The target is an ImmA/IrrE family metallo-endopeptidase from Microbacterium resistens.

Target sequence: MLTHLISVAEDLGLSVVWRKRAKRGGFHEGSRTIRLNPDQSDRVTISVLTHEIAHAVFGDTYTPYGPARAKQERRADEWAALYLITPERYAAAEERRGVHAAALAFELGVTIELVEGFQRLLQRHGDVTYVSARMGAGQWRHRSGVA

Starting nanobody, numbered sequentially along its chain: QVQLVESGGGLVQAGGSLRLSCAVSGRISLYRTLGWFRQAPGKEREFVATIDLIDGSTLYADSVKGRFTISRDTAKNMVFLQMNSLKIEDTALYYCAVAVGVIRVNGEWRDVYGYWGQGTQVTVSS

The two are predicted to dock like this:
Amino acid sequence: MLTHLISVAEDLGLSVVWRKRAKRGGFHEGSRTIRLNPDQSDRVTISVLTHEIAHAVFGDTYTPYGPARAKQERRADEWAALYLITPERYAAAEERRGVHAAALAFELGVTIELVEGFQRLLQRHGDVTYVSARMGAGQWRHRSGVA
Amino acid sequence: QVQLVESGGGLVQAGGSLRLSCAVSGRISLYRTLGWFRQAPGKEREFVATIDLIDGSTLYADSVKGRFTISRDTAKNMVFLQMNSLKIEDTALYYCAVAVGVIRVNGEWRDVYGYWGQGTQVTVSS
Repeated sequence: MLTHLISVAEDLGLSVVWRKRAKRGGFHEGSRTIRLNPDQSDRVTISVLTHEIAHAVFGDTYTPYGPARAKQERRADEWAALYLITPERYAAAEERRGVHAAALAFELGVTIELVEGFQRLLQRHGDVTYVSARMGAGQWRHRSGVA
Repeated sequence: QVQLVESGGGLVQAGGSLRLSCAVSGRISLYRTLGWFRQAPGKEREFVATIDLIDGSTLYADSVKGRFTISRDTAKNMVFLQMNSLKIEDTALYYCAVAVGVIRVNGEWRDVYGYWGQGTQVTVSS
């Protein structure tokens, strides 16, 4: 998974650098660089890298406005959650561990933030067919083929 | 953003084989799941097969299991559907599509497909 995600970042024209800071990782839009802390678990590294890739996918830029920044962060977590967590694996984990995000994060091998992002998508959609608006512009309004 | 173009359709006798291709423009690596679907005239679109573009795992509709094989060429940004032992009931317009989300319907999880090709016609004659 990590090797694949580094390849995805490089295909997007991003540099991945390993440097310890207070935060687990970051995306710098001007230099097109993802920074990752080197002394963290595979679970954290994979989840943070995918989250920072999401910022590049959405073209996110720095904003000091708290509500706009929070929206960027939620969208990045939701994109990373859908990328890393399959419906089959989530269903099996929920059956085994219940609905508590910390237990699911352990079972799914991701951070709590990504499990919470996945669960927010479920609460928004319920049992209704819906395309996530955060996966592509304008696609959330159209029902597509359901497998 | 991605564009999908199917090819490899045509006329074939029952029991014959065809290989469909899905050429993916843009960055296929941003998507997890690609599926093949088909639609016969006057019928609803039905699921045929999916592939996980990261781990290579596959899923097939019962009607095609053992006869159809979905595969990927990562170097060429292409996905294939090998169709063997074709039957008259396999006649349809075949589409490839990429998943953009998930839903839960009647207690079951399903992928939601947001980008579709134009389709390629497969006609099976007796």

Every structure and outcome here is a computed prediction, and none comes from a measurement.

Would Arg32→Tyr, in CDR1, make the binder better? Probably not; it looks far worse than the starting design. Arg32 hydrogen-bonds to the backbone of target Tyr83, whereas the tyrosine variant has no reliable predicted placement. A stiff ring may be unable to reach that backbone as the long, flexible arginine does.

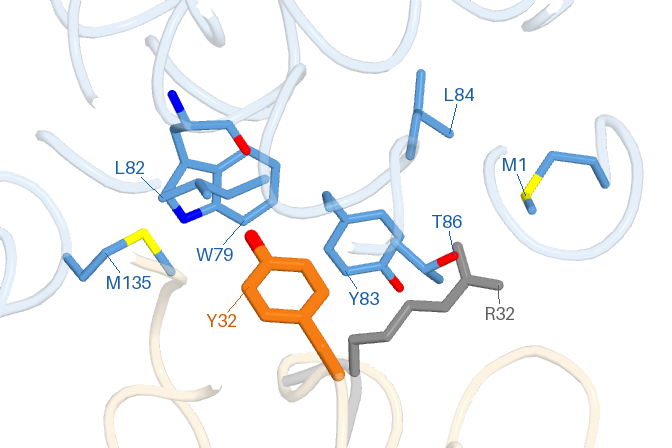
Arg32→Tyr is overlaid on the earlier pose, with the old side chain gray, the new one orange and target residues, including Leu82, Tyr83 and Leu84, blue. Each close-up shows one of several predicted models, with close polar atoms joined by dashes; the text counts only contacts that most of the models share.

Does Arg32→Phe reduce the binder's predicted affinity? Yes, sharply. Phenylalanine has no side-chain donor to replace the hydrogen bond to target Tyr83, and the model cannot settle on a bound arrangement. With both aromatics faring badly, this position seems to depend on arginine's reach and polar tip.

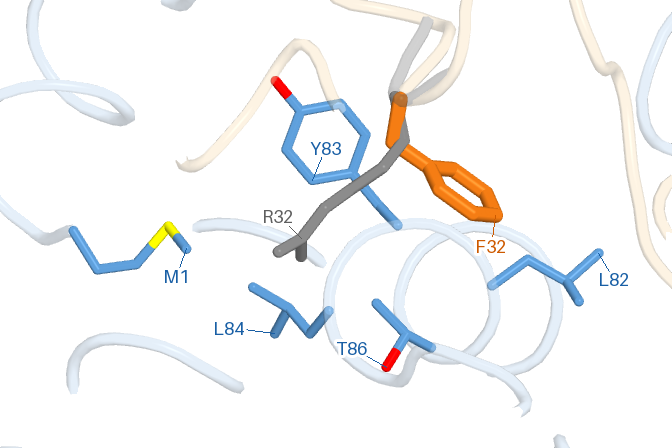
Arg32→Phe is overlaid on the earlier pose beside target Met1, Leu82, Tyr83, Leu84 and Thr86.

How does the binder's Arg104→Leu variant stack up against the current lead, still the starting design? Roughly level in predicted binding, so it is not kept. This CDR3 residue gives up a salt bridge with target Glu94 and only grazes target Val128. The binder shifts, and its Trp109 loses contact with target Ala91. The salt bridge appears dispensable at this stage.

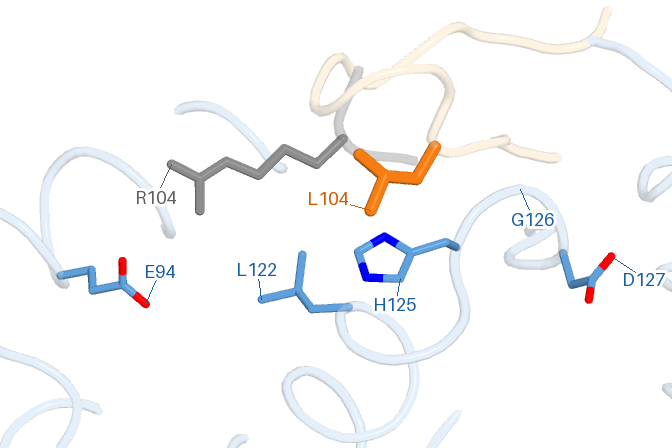
Arg104→Leu is shown with target Glu94, Leu122, His125, Gly126 and Asp127.

Can you tell whether Asp111→Glu improves the binder's affinity? No gain is predicted; affinity holds steady, and the lead stays. Asp111, in CDR3, only brushes target Pro87 and Ala147, and glutamate finds no lasting partner as the pose shifts. Lengthening a marginal side chain while keeping its charge seems to matter little.

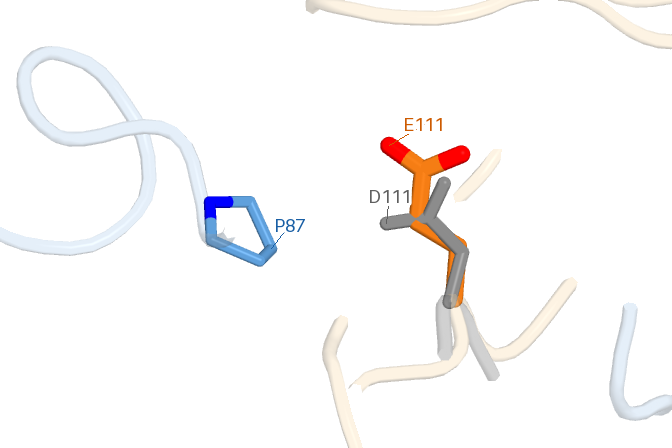
Asp111→Glu is shown beside target Pro87.

Would Arg32→Ile together with Tyr113→Asn make the binder better? Probably not; the pair looks worse. In the lead, Arg32 bonds to the backbone of target Tyr83, and the backbone of Tyr113, in CDR3, bonds to target Ser144. The variant cannot be placed with confidence. Losing arginine is a plausible cause, given the earlier rounds, but the two changes cannot be separated.

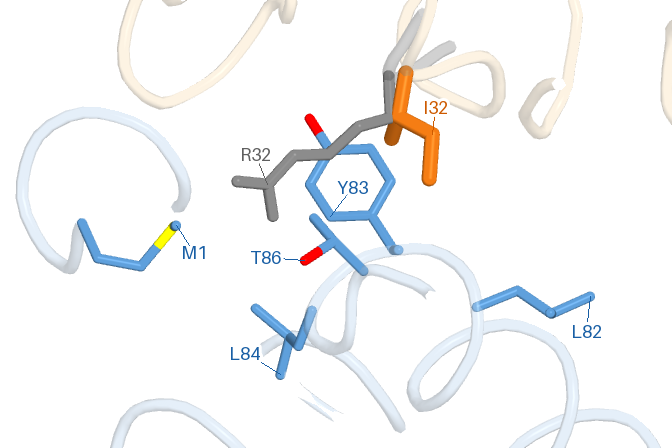
Arg32→Ile is overlaid on the earlier pose near target Leu82, Tyr83, Leu84 and Thr86.

Do Arg27→Ser and Tyr115→Phe together reduce the binder's affinity? No, they are predicted to leave it about as it is, and neither is adopted. Arg27, in CDR1, rests against target Asp11 and bonds to its backbone, while serine hardly reaches it. In CDR3, Tyr115 lies against target Gln139, while phenylalanine skims target Met135. The shifted binder also brings its Arg104 against target Thr129. Either the lost contacts are worth little or the new one offsets them.

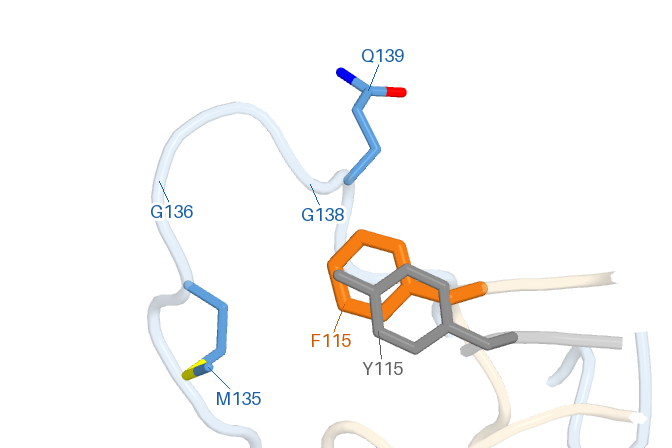
Tyr115→Phe is shown with target Met135, Gly136, Gly138 and Gln139.

How does the binder's Arg27→Tyr variant compare with the current lead? It falls behind in predicted binding. Arginine's contacts with target Asp11 give way to an uncertain placement. Since serine was tolerated in the paired change, the trouble may lie more in accommodating a bulky ring than in losing arginine.

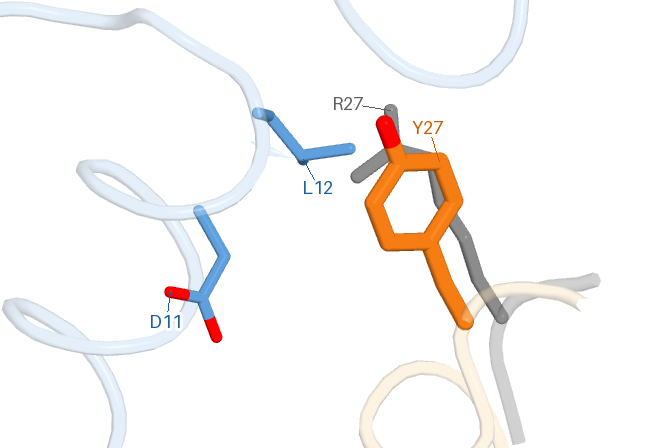
Arg27→Tyr is shown beside target Asp11 and Leu12.

Could you say whether Leu30→Glu with Asp111→Thr improves the binder's affinity? It does not; predicted affinity drops. Leu30, in CDR1, nestles against target Leu12, Val57 and Trp79, while the binder's Asp111 makes only glancing contacts. No dependable pose emerges for the variant. Pressing a carboxylate onto that hydrophobic patch would probably be costly, although the threonine may share the blame.

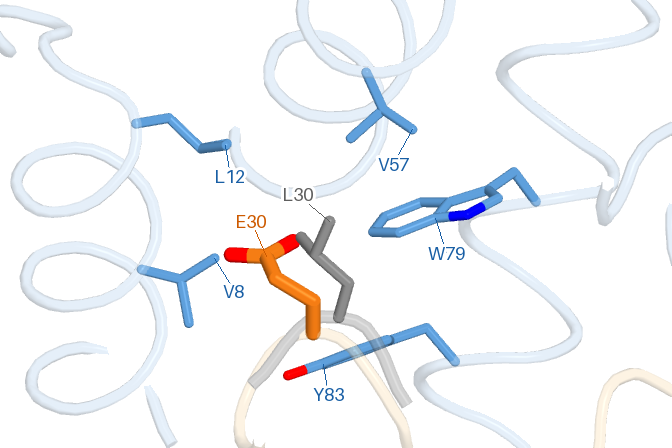
Leu30→Glu is overlaid on the earlier pose among target Val8, Leu12, Val57, Trp79 and Tyr83.

Would Ala99→Pro and Arg104→Lys, both in CDR3, make the binder better? Probably, yes, and by a large predicted margin, so this variant becomes the current lead. Ala99 has no stable target contact, and proline only grazes target Leu82. Lysine keeps the salt bridge that arginine makes with target Glu94.

These local contacts hardly explain the gain, but the binder now sits in a different pose. Proline restricts the backbone and might favor a loop shape that suits the target, while the shorter lysine might alter the approach to Glu94. Neither change is tested alone, so the credit belongs to the pair.

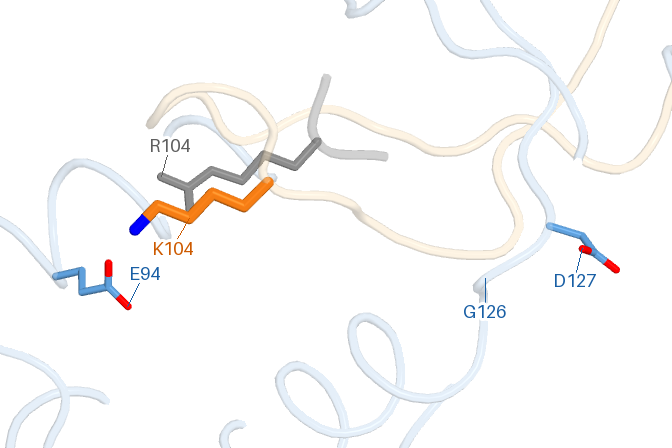
Arg104→Lys is shown with target Glu94, Gly126 and Asp127.

Does Ile54→Met, in CDR2, reduce the binder's affinity? Yes, the predicted loss is large, and isoleucine stays. Both side chains lie against target Met1, His4 and Tyr83, but the pose shifts. Binder Val102 and Arg110 gain contacts with target Pro87 and Val146, respectively, while binder Leu30 leaves target Trp79 and binder Trp109 leaves target Phe118. Branched isoleucine may seat the binder in a way that flexible methionine cannot, even with the same neighbors.

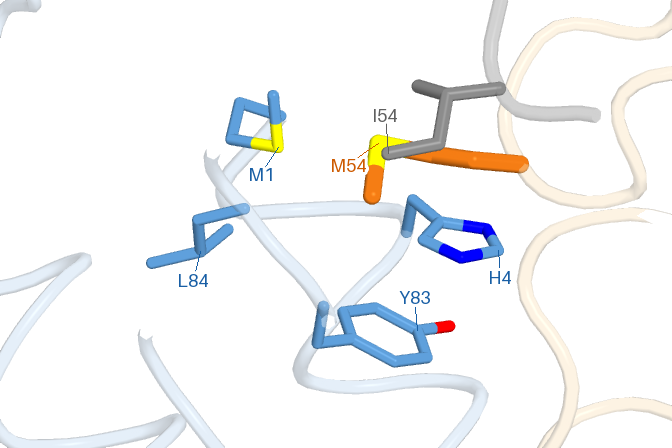
Ile54→Met is shown with target Met1, His4, Tyr83 and Leu84.

How does the binder's Ile103→Ser variant stack up against the current lead? It comes out ahead in predicted binding and takes over as the lead. Ile103, in CDR3, presses on target Leu122, whereas serine only brushes Leu122 and nearby Gly126. As the pose shifts, the binder's framework Arg45 bonds to the backbone of target Arg134 and rests on target Met135, though this brings two positive charges close. A smaller side chain may let the loop settle more comfortably, but the contacts give no clear explanation.

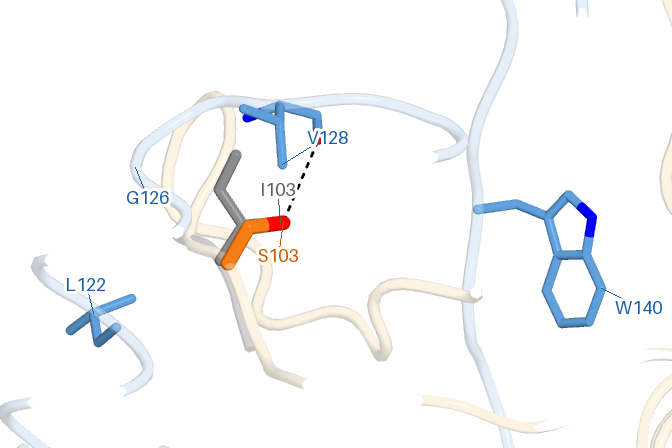
Ile103→Ser is shown with target Leu122, Gly126, Val128 and Trp140.

Can you tell whether Ser29→Lys, in CDR1, improves the binder's affinity? Predicted affinity is steady, so serine remains. Lysine preserves the backbone hydrogen bond to target Tyr83 and adds a hydrogen bond to Ser7, packing against Val8 and a salt bridge with Asp11, all on the target. Meanwhile, binder Arg45 loses its contacts in the shifted pose. The additions may only just repay the cost of immobilizing a long side chain and removing its surrounding water.

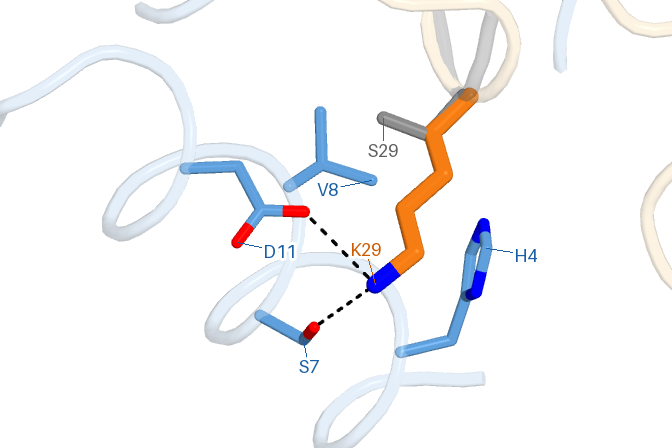
Ser29→Lys is shown with target His4, Ser7, Val8 and Asp11.

Would Ser29→Arg with Ser103→Val make the binder better? Probably not; it looks unchanged, and the lead stands. Much like lysine, arginine reaches target Ser7, Val8 and Asp11 while keeping the backbone bond to target Tyr83. Valine lightly touches target Leu122 and Val128, a contact as faint as serine's. Binder Arg32 gains a bond to the backbone of target Leu84, and binder Arg45 disengages. Again, extra contacts at position 29 come with no net gain, though here the valine could mask an effect.

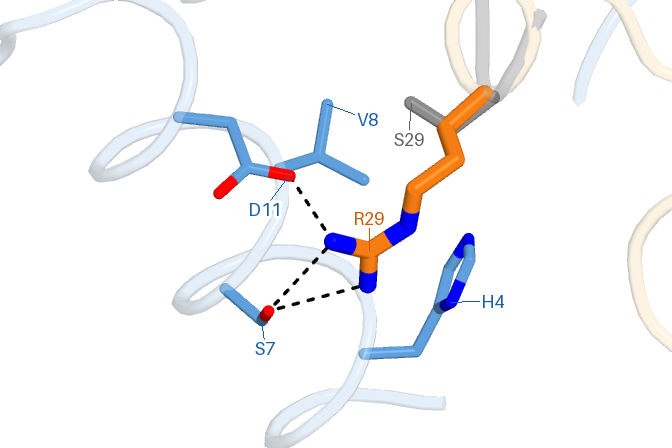
Ser29→Arg is shown with target His4, Ser7, Val8 and Asp11.

Do Leu59→Glu and Trp109→His together reduce the binder's affinity? Yes, they are predicted to reduce it greatly, and both are dropped. Leu59, in CDR2, has no persistent target contact, but Trp109, in CDR3, spreads across target Pro87, Tyr90, Ala91, Glu94, Phe118 and Leu122. The variant yields no trustworthy pose. A small, polar histidine probably covers this largely hydrophobic surface poorly, although harm from the new glutamate cannot be excluded.

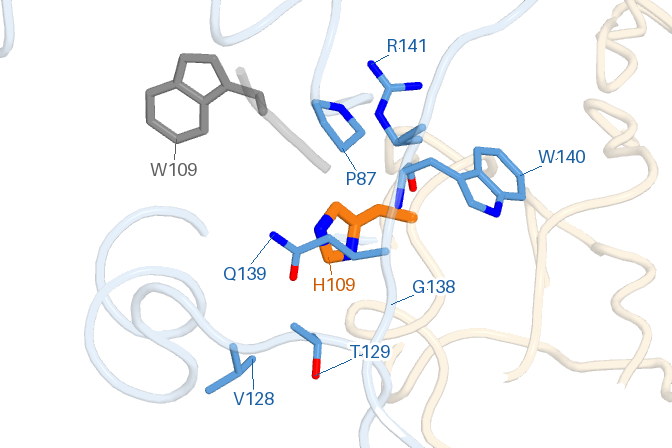
Trp109→His is overlaid on the earlier pose, with target residues including Pro87, Val128, Thr129 and Trp140.

How does the binder's Leu30→Arg variant measure up to the current lead? It is far behind in predicted binding. Leucine fits against target Leu12, Val57 and Trp79, whereas arginine only skims target Val57, Trp79 and Tyr83. The shifted binder gains contacts from its Arg27 to target Leu12 and its Ser29 to target Asp11, and loses those of its Arg45. Together with the earlier glutamate variant, this suggests that the patch disfavors charge of either sign.

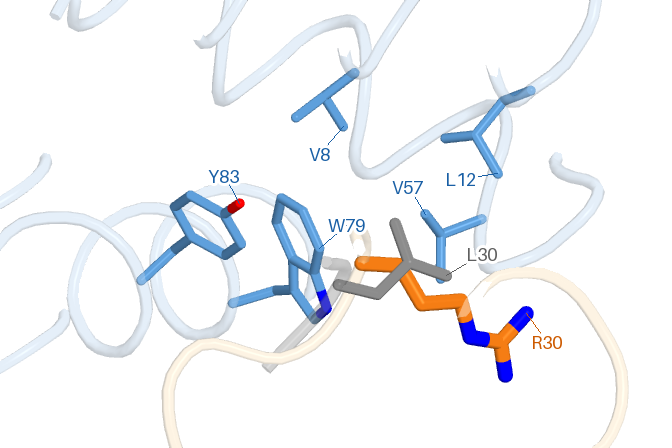
Leu30→Arg is shown among target Val8, Leu12, Val57, Trp79 and Tyr83.

Could you say whether Trp109→Tyr improves the binder's affinity? Yes, predicted affinity improves, and the change is kept. Tyrosine retains tryptophan's packing against target Pro87, Tyr90, Ala91, Glu94 and Leu122, gives up target Phe118 and adds a hydrogen bond to Glu94. With the shift in pose, binder Arg32 settles against target Thr86, and binder Arg45 loses its contacts, which suggests they are not essential. Tyrosine seems to offer enough ring to cover the surface, plus a hydroxyl suited to the neighboring carboxylate.

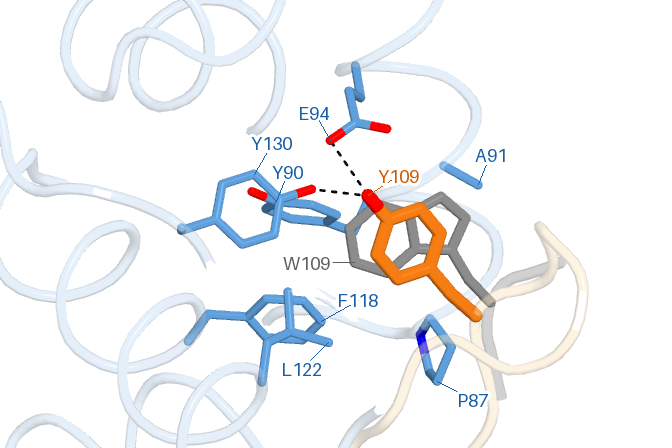
Trp109→Tyr is shown with target Pro87, Tyr90, Ala91, Glu94, Phe118 and Leu122.

The best design overall carries Ala99→Pro, Ile103→Ser, Arg104→Lys and Trp109→Tyr. It is predicted to bind far better than the starting nanobody, and its interface is modelled with confidence.

Final sequence: QVQLVESGGGLVQAGGSLRLSCAVSGRISLYRTLGWFRQAPGKEREFVATIDLIDGSTLYADSVKGRFTISRDTAKNMVFLQMNSLKIEDTALYYCAVPVGVSKVNGEYRDVYGYWGQGTQVTVSS

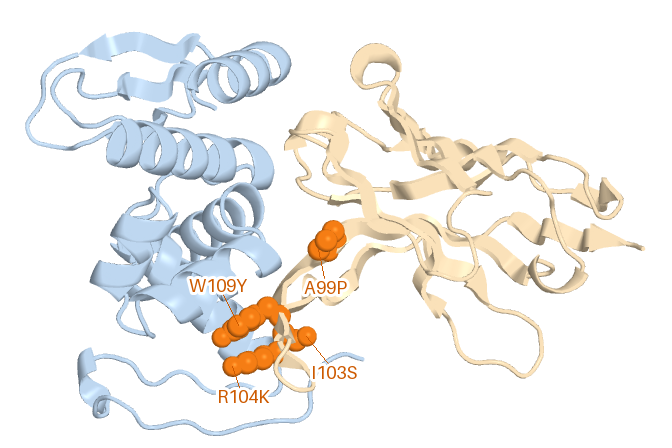
The whole final complex is shown with the target pale blue, the binder pale orange and the side chains that differ from the start as orange spheres.

The predictions favor a binder that holds two areas of this target. Around target Tyr83, they favor a hydrophobic leucine at binder position 30 for target Leu12, Val57 and Trp79, an arginine at 32 to bond to the Tyr83 backbone, and a branched isoleucine at 54 against target Met1, His4 and Tyr83. Binder position 29 bonds through its backbone, so serine is enough.

On the target helices bearing Glu94 and Leu122, they favor tyrosine at binder position 109, combining aromatic packing with a hydrogen bond. Binder Val102 covers target Phe118, Leu121 and Leu122, and binder Val112 meets target His125, though neither valine is varied, while binder Asp111 rests on target Pro87. CDR3 fares best with a small serine at 103 and with Pro99 paired with Lys104, which forms a salt bridge to target Glu94.

The predictions weigh against charge at binder position 30, aromatic replacements at 32, tyrosine at 27 and methionine at 54. Isoleucine at 32 and histidine at 109 are also suspect, though each is seen only alongside another change. Long, positively charged side chains at 29 add contacts but bring no predicted advantage.